Q: The target is a bacterial GIY-YIG domain-containing protein: MCNRHAFDFDADKAYEDQLVSVLDASPNHPLTAPEAPQQPGIYVLFRKGLPVYVGQAVKLRGRLSDHRKKIENRQGISAGEVTCRFLTIRTMWEVARAEAALIQRYKPDWNGIPGFSMHIPGIGRLGKPGYVNEWDKRFPPRKK

The starting nanobody, numbered sequentially along its chain: EVQLVESGGGLVQAGGSLRLSCVASGITISTYPLAWYRQPPGNERDWVATIFGSSINYADSVKGRFTVSRDNAKNTLYLQMNSLEPEDTATYYCWDNIERIWGQGTLVTVSS

Modelled complex:
Amino acid sequence: MCNRHAFDFDADKAYEDQLVSVLDASPNHPLTAPEAPQQPGIYVLFRKGLPVYVGQAVKLRGRLSDHRKKIENRQGISAGEVTCRFLTIRTMWEVARAEAALIQRYKPDWNGIPGFSMHIPGIGRLGKPGYVNEWDKRFPPRKK
Amino acid sequence: EVQLVESGGGLVQAGGSLRLSCVASGITISTYPLAWYRQPPGNERDWVATIFGSSINYADSVKGRFTVSRDNAKNTLYLQMNSLEPEDTATYYCWDNIERIWGQGTLVTVSS
């Protein structure tokens, strides 16, 4: 049955589409380049042009540097093959909304990997001696 | 539900051209990050190219020779391969990065 009198506007989809459009139009930076401002916002990491991680930060430049460090010195990946796009967003509640929308849209692989996405102050890797987290399994550390 | 079907593979002489197609169902290709990969005989799958929004990225080994495009009305992704070399011999796959689905692949053989 066709309902010619229904209004089926999806506000979340409309927001997501506009956000994605603005992000797609923004510059793509090497993760090793310090082009990000020290301002709040959201970012997406890309590997081989595919979105692999979505995050938020109070200070974009510092957060992207932390991600670069999590990738360096690992087998099967180099920091040079990762790029990023970011958008500055003035209010933290909007940052959280934007991050959620991009995660829903891109379903980025790395957001679900313990050991990459679990950098929270006071909570390190699972803290067990000899534990190998999923990030370490995916991209083992090089020997020092 | 989501399916990707590659076609257009075949035998071609070095220096020749071939266009691969990947027809998608269950998704809208204009909004999805899609990629081409290839698996040479006896080797791992190698990334070839990605299209996402207005951005297209190519592996160094194919840049300048391969072109990705899409036809949104037909929900089809294309890979135009020019100046083919024997090293391009592989099974070519399209990849849906959101649903994490591969197509069945289409074999390209480049003879010298």
């Amino acid at each position: 049955m066709c309902n010619r009198h229904a209004f089926d506007f999806d506000a979340d989809k409309a927001y997501e589409d506009q956000l994605v459009s603005v992000l797609d139009a923004s510059p793509n930076h090497p993760l090793t380049a310090p082009e990000a401002p020290q301002q709040p916002g959201i970012y997406v990491l890309f590997r081989k042009g595919l979105p692999v991680y979505v995050g938020q930060a109070v200070k974009l430049r510092g957060r992207l540097s932390d991600h670069r460090k999590k990738i360096e010195n690992r087998q099967g990946i180099s920091a040079g093959e990762v790029t990023c796009r970011f958008l500055t967003i003035r209010t933290m509640w909007e940052v959280a909304r934007a991050e959620a929308a991009l995660i829903q849209r891109y379903k980025p692989d790395w957001n679900g990997i313990p050991g990459f996405s679990m950098h929270i102050p006071g909570i390190g890797r699972l803290g067990k001696p000899g534990y190998v987290n999923e990030w370490d399994k995916r991209f083992p550390p090089r020997k020092k | 539900e989501v399916q990707l079907v590659e076609s257009g593979g075949g035998l071609v002489q070095a220096g020749g051209s071939l266009r691969l197609s990947c027809v998608a169902s269950g998704i809208t290709i204009s909004t999805y990050p899609l990629a081409w990969y290839r698996q040479p005989p006896g080797n791992e799958r190698d990334w070839v190219a990605t299209i996402f929004g207005s951005s297209i990225n190519y592996a160094d080994s194919v840049k300048g020779r391969f072109t990705v495009s899409r036809d949104n009305a037909k929900n089809t992704l294309y890979l135009q391969m020019n100046s083919l070399e024997p090293e391009d011999t592989a099974t070519y796959y399209c990849w849906d990065n959101i649903e994490r689905i591969w197509g069945q692949g289409t074999l390209v053989t480049v003879s010298s």

A: All structures and binding outcomes here are computed predictions, not measurements.

Q: The binder's R100, in CDR3, hydrogen-bonds to the backbone of target K107 and rests against D109. Is R100D likely to reinforce the interaction?

A: No, it is predicted to undermine it badly. The mutant has no reliable bound pose. Aspartate cannot donate arginine's hydrogen bond, and it probably brings an unwelcome negative charge near target D109.

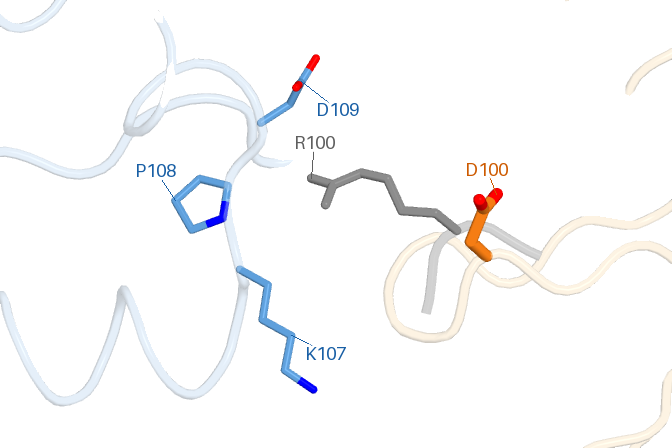
R100D near target K107, P108 and D109, with the old side chain gray, the new one orange and target residues blue. In every panel, a dashed line is a polar contact in that particular model; the text counts only contacts that most of the models share.

Q: Binder P33 in CDR1 touches target P51, framework-adjacent A35 touches L50, and F52 in CDR2 lies against F46, P51 and Y106. Do P33V, A35P and F52R together help, hurt or do nothing?

A: They hurt predicted binding severely, leaving no credible placement on the target. Arginine may suit that largely nonpolar patch poorly, and proline may distort the binder's strand, but the mutations cannot be judged separately.

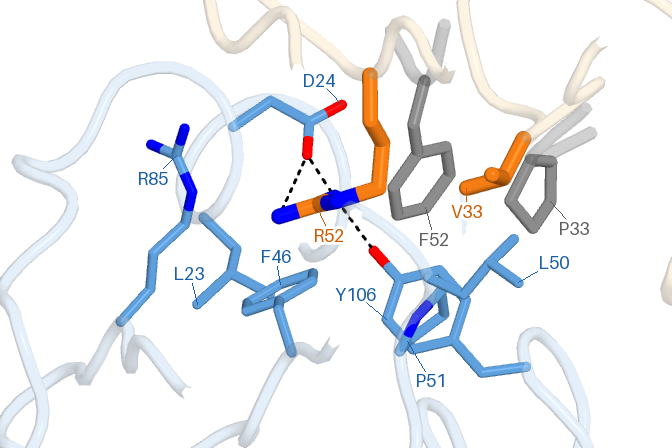
F52R and P33V with target residues including F46, L50, P51 and Y106.

Q: What's the verdict on N57S, where the binder's CDR2 asparagine sits against target G49?

A: Favourable: predicted binding improves, and this becomes the baseline. Serine only grazes G49, and binder I98 loses contact with target Y106. A smaller residue may fit more easily beside the target's loop, though the contacts show no clear source of the gain.

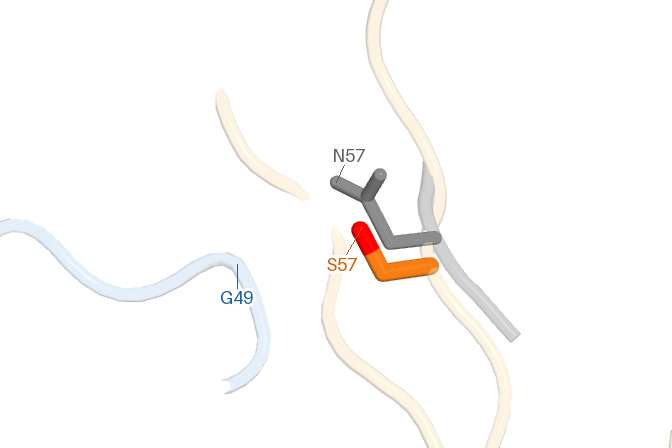
N57S beside target G49.

Q: I only want mutants that improve binding. Binder N97 in CDR3 leans on target L50. Does N97K qualify?

A: It doesn't; predicted binding falls sharply. Yet lysine keeps the L50 contact, hydrogen-bonds to the target backbone at Y106 and K107, and forms a salt bridge with D109, as binder R100 now does too. These attractive contacts don't explain the loss.

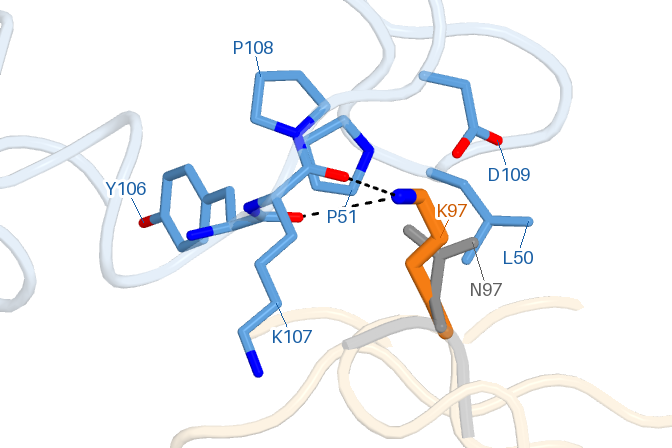
N97K with target L50, Y106, K107 and D109.

Q: Would P33S strengthen the interaction? That binder proline rests on target P51.

A: No, it is likely to weaken it. Serine makes only glancing contact with target L50 and P51. The proline ring probably supplies both a nonpolar surface and a stiffer CDR1.

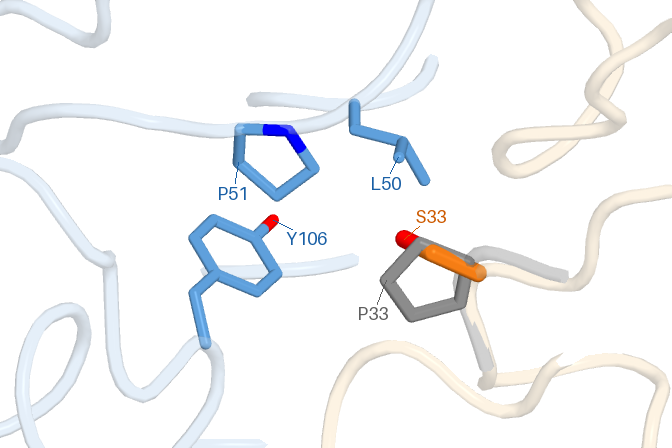
P33S near target L50, P51 and Y106.

Q: Binder S54 in CDR2 hydrogen-bonds through its backbone to target D24. How does S54E rate?

A: It hurts the prediction greatly. The hydrogen bond disappears and glutamate hardly reaches D24. Repulsion between the two acids plausibly pushes the loop away.

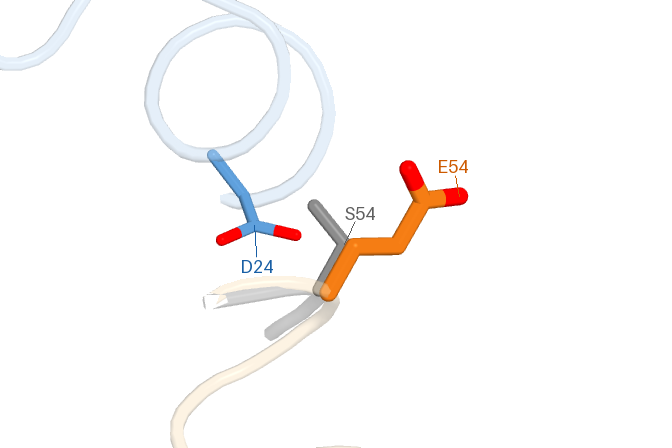
S54E beside target D24.

Q: In the binder's CDR2, F52 contacts target F46, P51 and Y106, S54 bonds to D24, and S55 hydrogen-bonds to R85. What's the verdict on F52Y, S54A and S55R combined?

A: Unfavourable, with far weaker predicted binding and no trustworthy pose. Arginine facing target R85 could be repelled, tyrosine adds a hydroxyl to accommodate, and alanine removes one. Any of these might contribute.

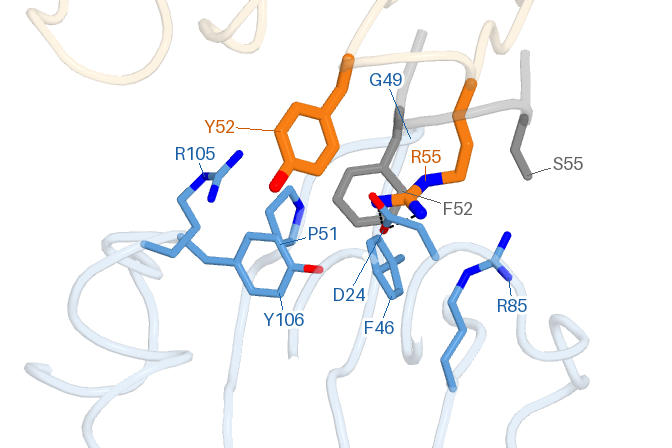
F52Y and S55R with target residues including F46, P51, R85 and Y106.

Q: Binder I98 in CDR3 lies against target K107. Does I98W make the cut?

A: It doesn't; modelled binding goes down. Tryptophan still touches K107, but the nanobody shifts. Although its R100 gains a salt bridge with target D109, its P33 leaves P51, F52 leaves F46, and S54 loses the backbone bond to D24. The bulky ring seems to displace the rest of the interface.

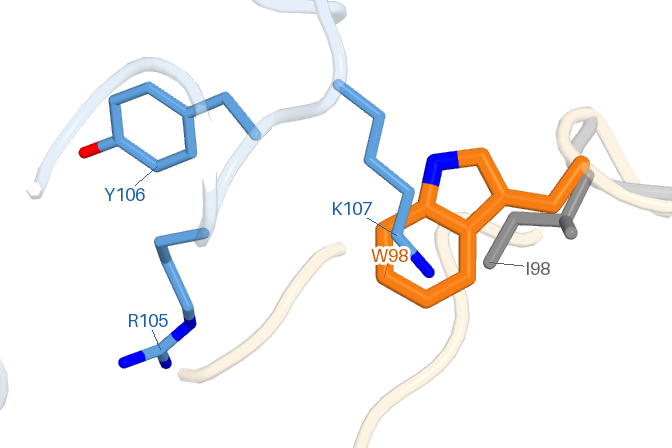
I98W near target R105, Y106 and K107, with the old binder laid onto the new pose.

Q: Binder T31 in CDR1 just brushes target R105. Is T31S likely to reinforce binding?

A: No, binding is expected to weaken, even though the serine's backbone hydrogen-bonds to R105. Threonine's methyl group may help shape the loop, but the contacts leave the decline unexplained.

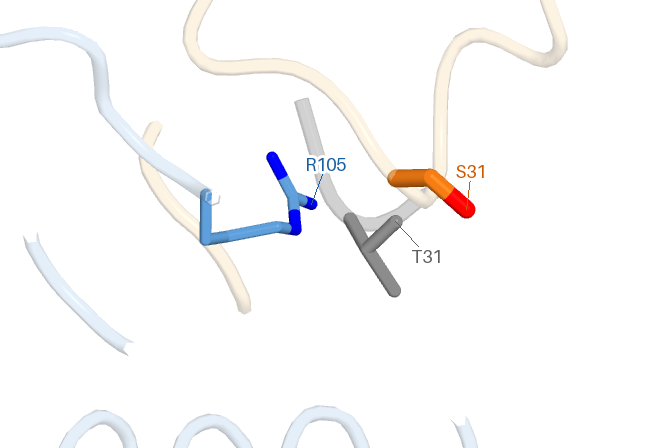
T31S beside target R105.

Q: Binder S55 hydrogen-bonds to target R85. Does S55D help or hurt?

A: It hurts predicted binding a great deal, despite forming a salt bridge with R85 and restoring binder I98's contact with target Y106. One possibility is that target D24, close to this loop, makes an added acid costly.

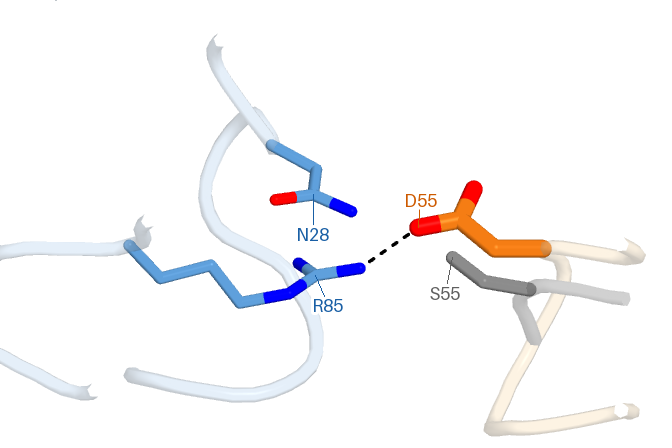
S55D with target N28 and R85.

Q: What's the verdict on I98T, replacing the binder isoleucine that touches target K107?

A: Favourable: computed binding improves, so I98T joins N57S in the baseline. Threonine hydrogen-bonds to the backbone of target R105 and nestles against Y106 and K107, while binder Y32 gains contact with R105. A compact polar residue appears to suit the exposed backbone at this helix end better than isoleucine or tryptophan.

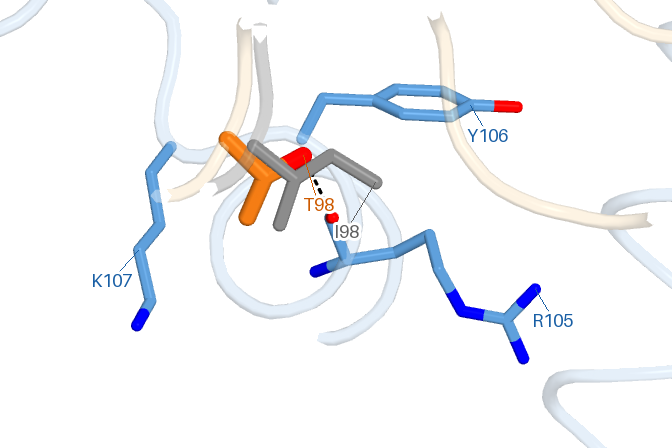
I98T with target R105, Y106 and K107.

Q: Binder G53 in CDR2 sits at the edge of contact with target D24. Does G53K qualify as an improvement?

A: It doesn't; predicted binding drops steeply. Lysine lies against D24, but binder S54 loses its backbone bond to that residue and binder F52 comes off target P51. The turn may need glycine's small size or flexibility.

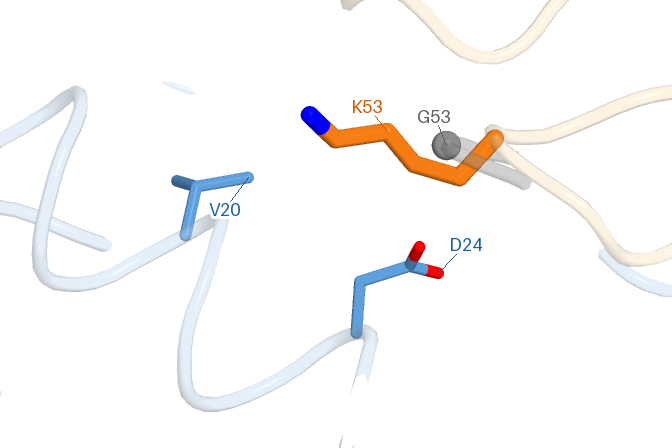
G53K near target V20 and D24.

Q: With T98 in place, binder N97 still touches target L50. Would N97K reinforce the interaction on this baseline?

A: No, it is again predicted to undermine it heavily. Lysine reaches the same target residues: L50, the Y106 and K107 backbone, and D109. Binder T31 gains a backbone bond to target R105 and binder W95 meets L50, but target K107 loses its contact with binder T98 and its salt bridge with binder E99. Fitting lysine here may cost CDR3 other interactions.

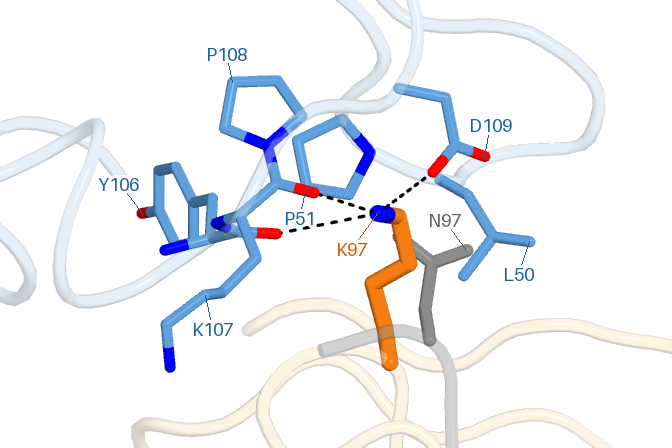
N97K on the T98 baseline, with target L50, Y106, K107 and D109.

Q: Binder F52 now contacts target F46, P51, R85 and Y106, I56 in CDR2 has no lasting target contact, and N97 touches L50. How do F52L, I56P and N97K rate together?

A: They help predicted binding, and all three enter the baseline. Leucine keeps F46, R85 and Y106, proline stays off the target, and lysine makes the same contacts as before. Binder S55 gains hydrogen bonds to target D24's side chain and backbone, and binder T98 settles against R105.

Target K107 again loses binder T98 and E99, so that loss cannot by itself account for the earlier decline. Since N97K alone fares badly, F52L, I56P or both must change the picture, perhaps by reseating CDR2. Their shares can't be separated.

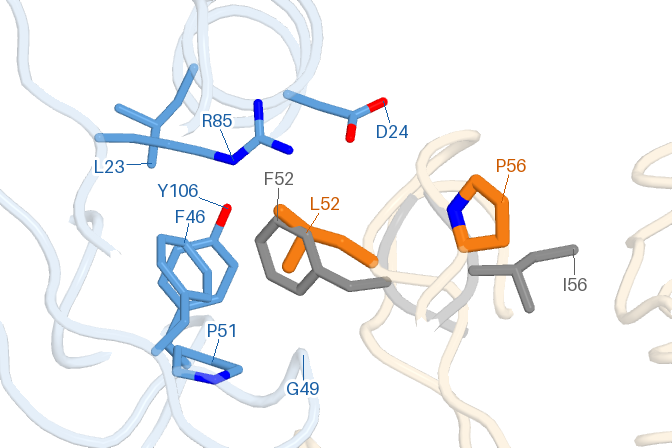
F52L and I56P with target residues including D24, F46, R85 and Y106.

Q: Binder G53 now hydrogen-bonds through its backbone to target D24. What's the verdict on G53K in this setting?

A: Unfavourable, with weaker predicted binding. Lysine keeps that bond, touches S21 and D24 on the target, and hydrogen-bonds to S21. However, binder L52 loses target R85 and Y106, and binder T31 loses V20. On both baselines, a long side chain here seems to disturb its neighbours.

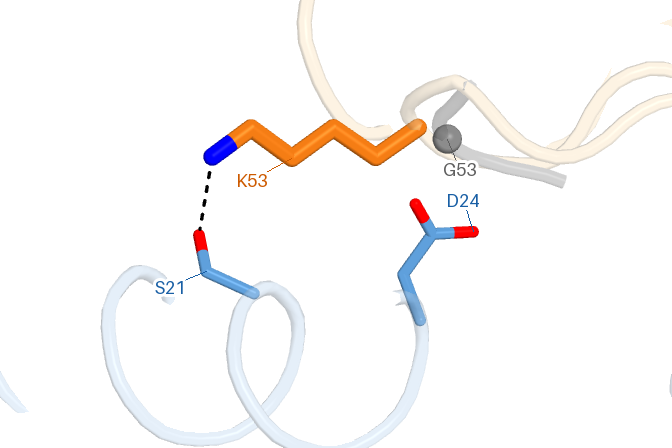
G53K with target S21 and D24.

Q: Binder P33 rests on target P51 and Y106, and L52 on F46, R85 and Y106. Binder R100 touches K107, bonds to its backbone and pairs with D109. Do P33S, L52I and R100N together make the cut?

A: They don't; predicted binding plunges, and no dependable pose emerges. P33S is already unfavourable alone on an earlier baseline, asparagine cannot form the salt bridge, and isoleucine branches differently from leucine. Which matters most is unresolved.

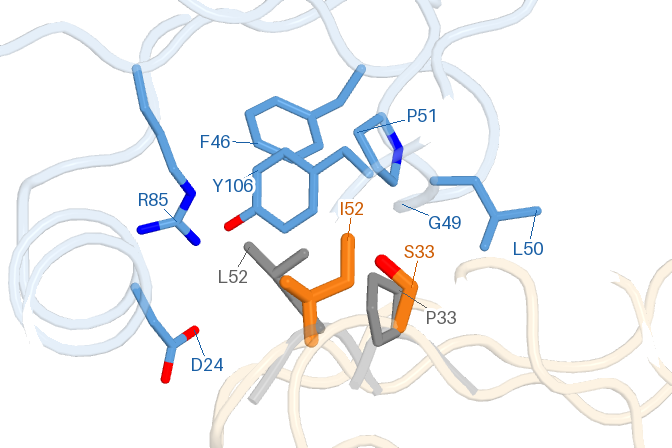
L52I and P33S near target F46, P51, R85 and Y106, with the mutant laid onto the earlier design's pose.

Q: Binder Y32 lies against target R105. Binder T50 in CDR2 hydrogen-bonds to the K48 backbone and touches G49 and L50, while R100 holds K107 and D109. Are Y32Q, T50I and R100Q likely to reinforce the interaction?

A: No, they are predicted to undermine it greatly. The glutamines merely skim target R105 and K107, and isoleucine retains only L50. Binder W47 also loses its bond to the target's K48 backbone. Contacts shuffle around binder P33, L52 and T98, but the lost hydrogen bonds and salt bridge probably outweigh any gains, with no single mutation isolated.

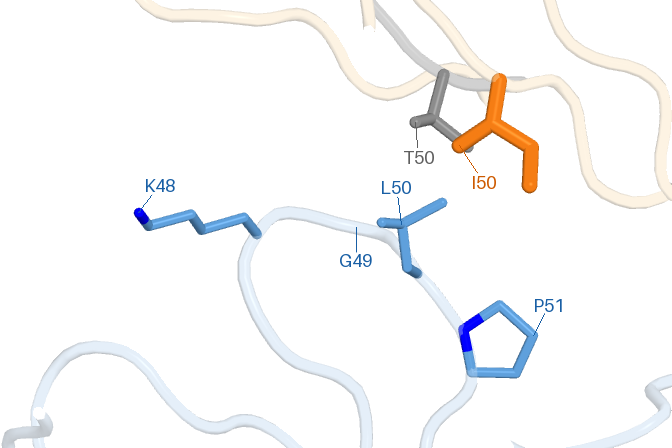
T50I with target K48, G49, L50 and P51.

Q: Which design comes out best overall?

A: The one carrying F52L, I56P, N57S, N97K and T98 from I98T, with a confidently modelled interface and far better predicted binding than the start: EVQLVESGGGLVQAGGSLRLSCVASGITISTYPLAWYRQPPGNERDWVATILGSSPSYADSVKGRFTVSRDNAKNTLYLQMNSLEPEDTATYYCWDKTERIWGQGTLVTVSS

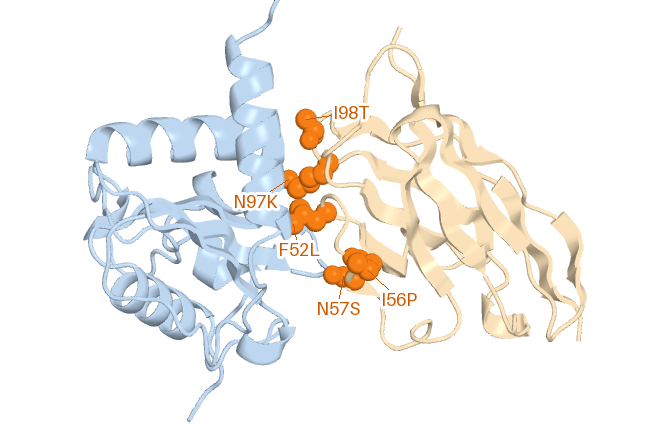
The whole final complex, with the target pale blue, the binder pale orange and side chains that differ from the start as orange spheres.

Q: What does this target want from a binder?

A: The predictions favor a nonpolar centre with polar anchors around it. Binder P33 and L52 cover the target patch formed by F46, P51 and Y106, while binder W47 and T50 hydrogen-bond to the K48 backbone. Small, uncharged CDR2 residues, G53, S54 and S55, engage target D24, with S55 also reaching R85. Serine is preferred to asparagine at binder position 57.

At target residues 105 to 109, the predictions favor hydrogen-bond donors and positive charge. Binder T31 and Y32 meet R105, compact T98 bonds to its backbone, and K97 and R100 pair with D109. K97 appears in an improved design only alongside L52 and P56.

They disfavor acids at binder positions 54, 55 and 100, lysine at 53, tryptophan at 98, and serine at 31 or 33. An added salt bridge or hydrogen bond often accompanies weaker predicted binding here, so each has to be weighed against the fit of the whole interface.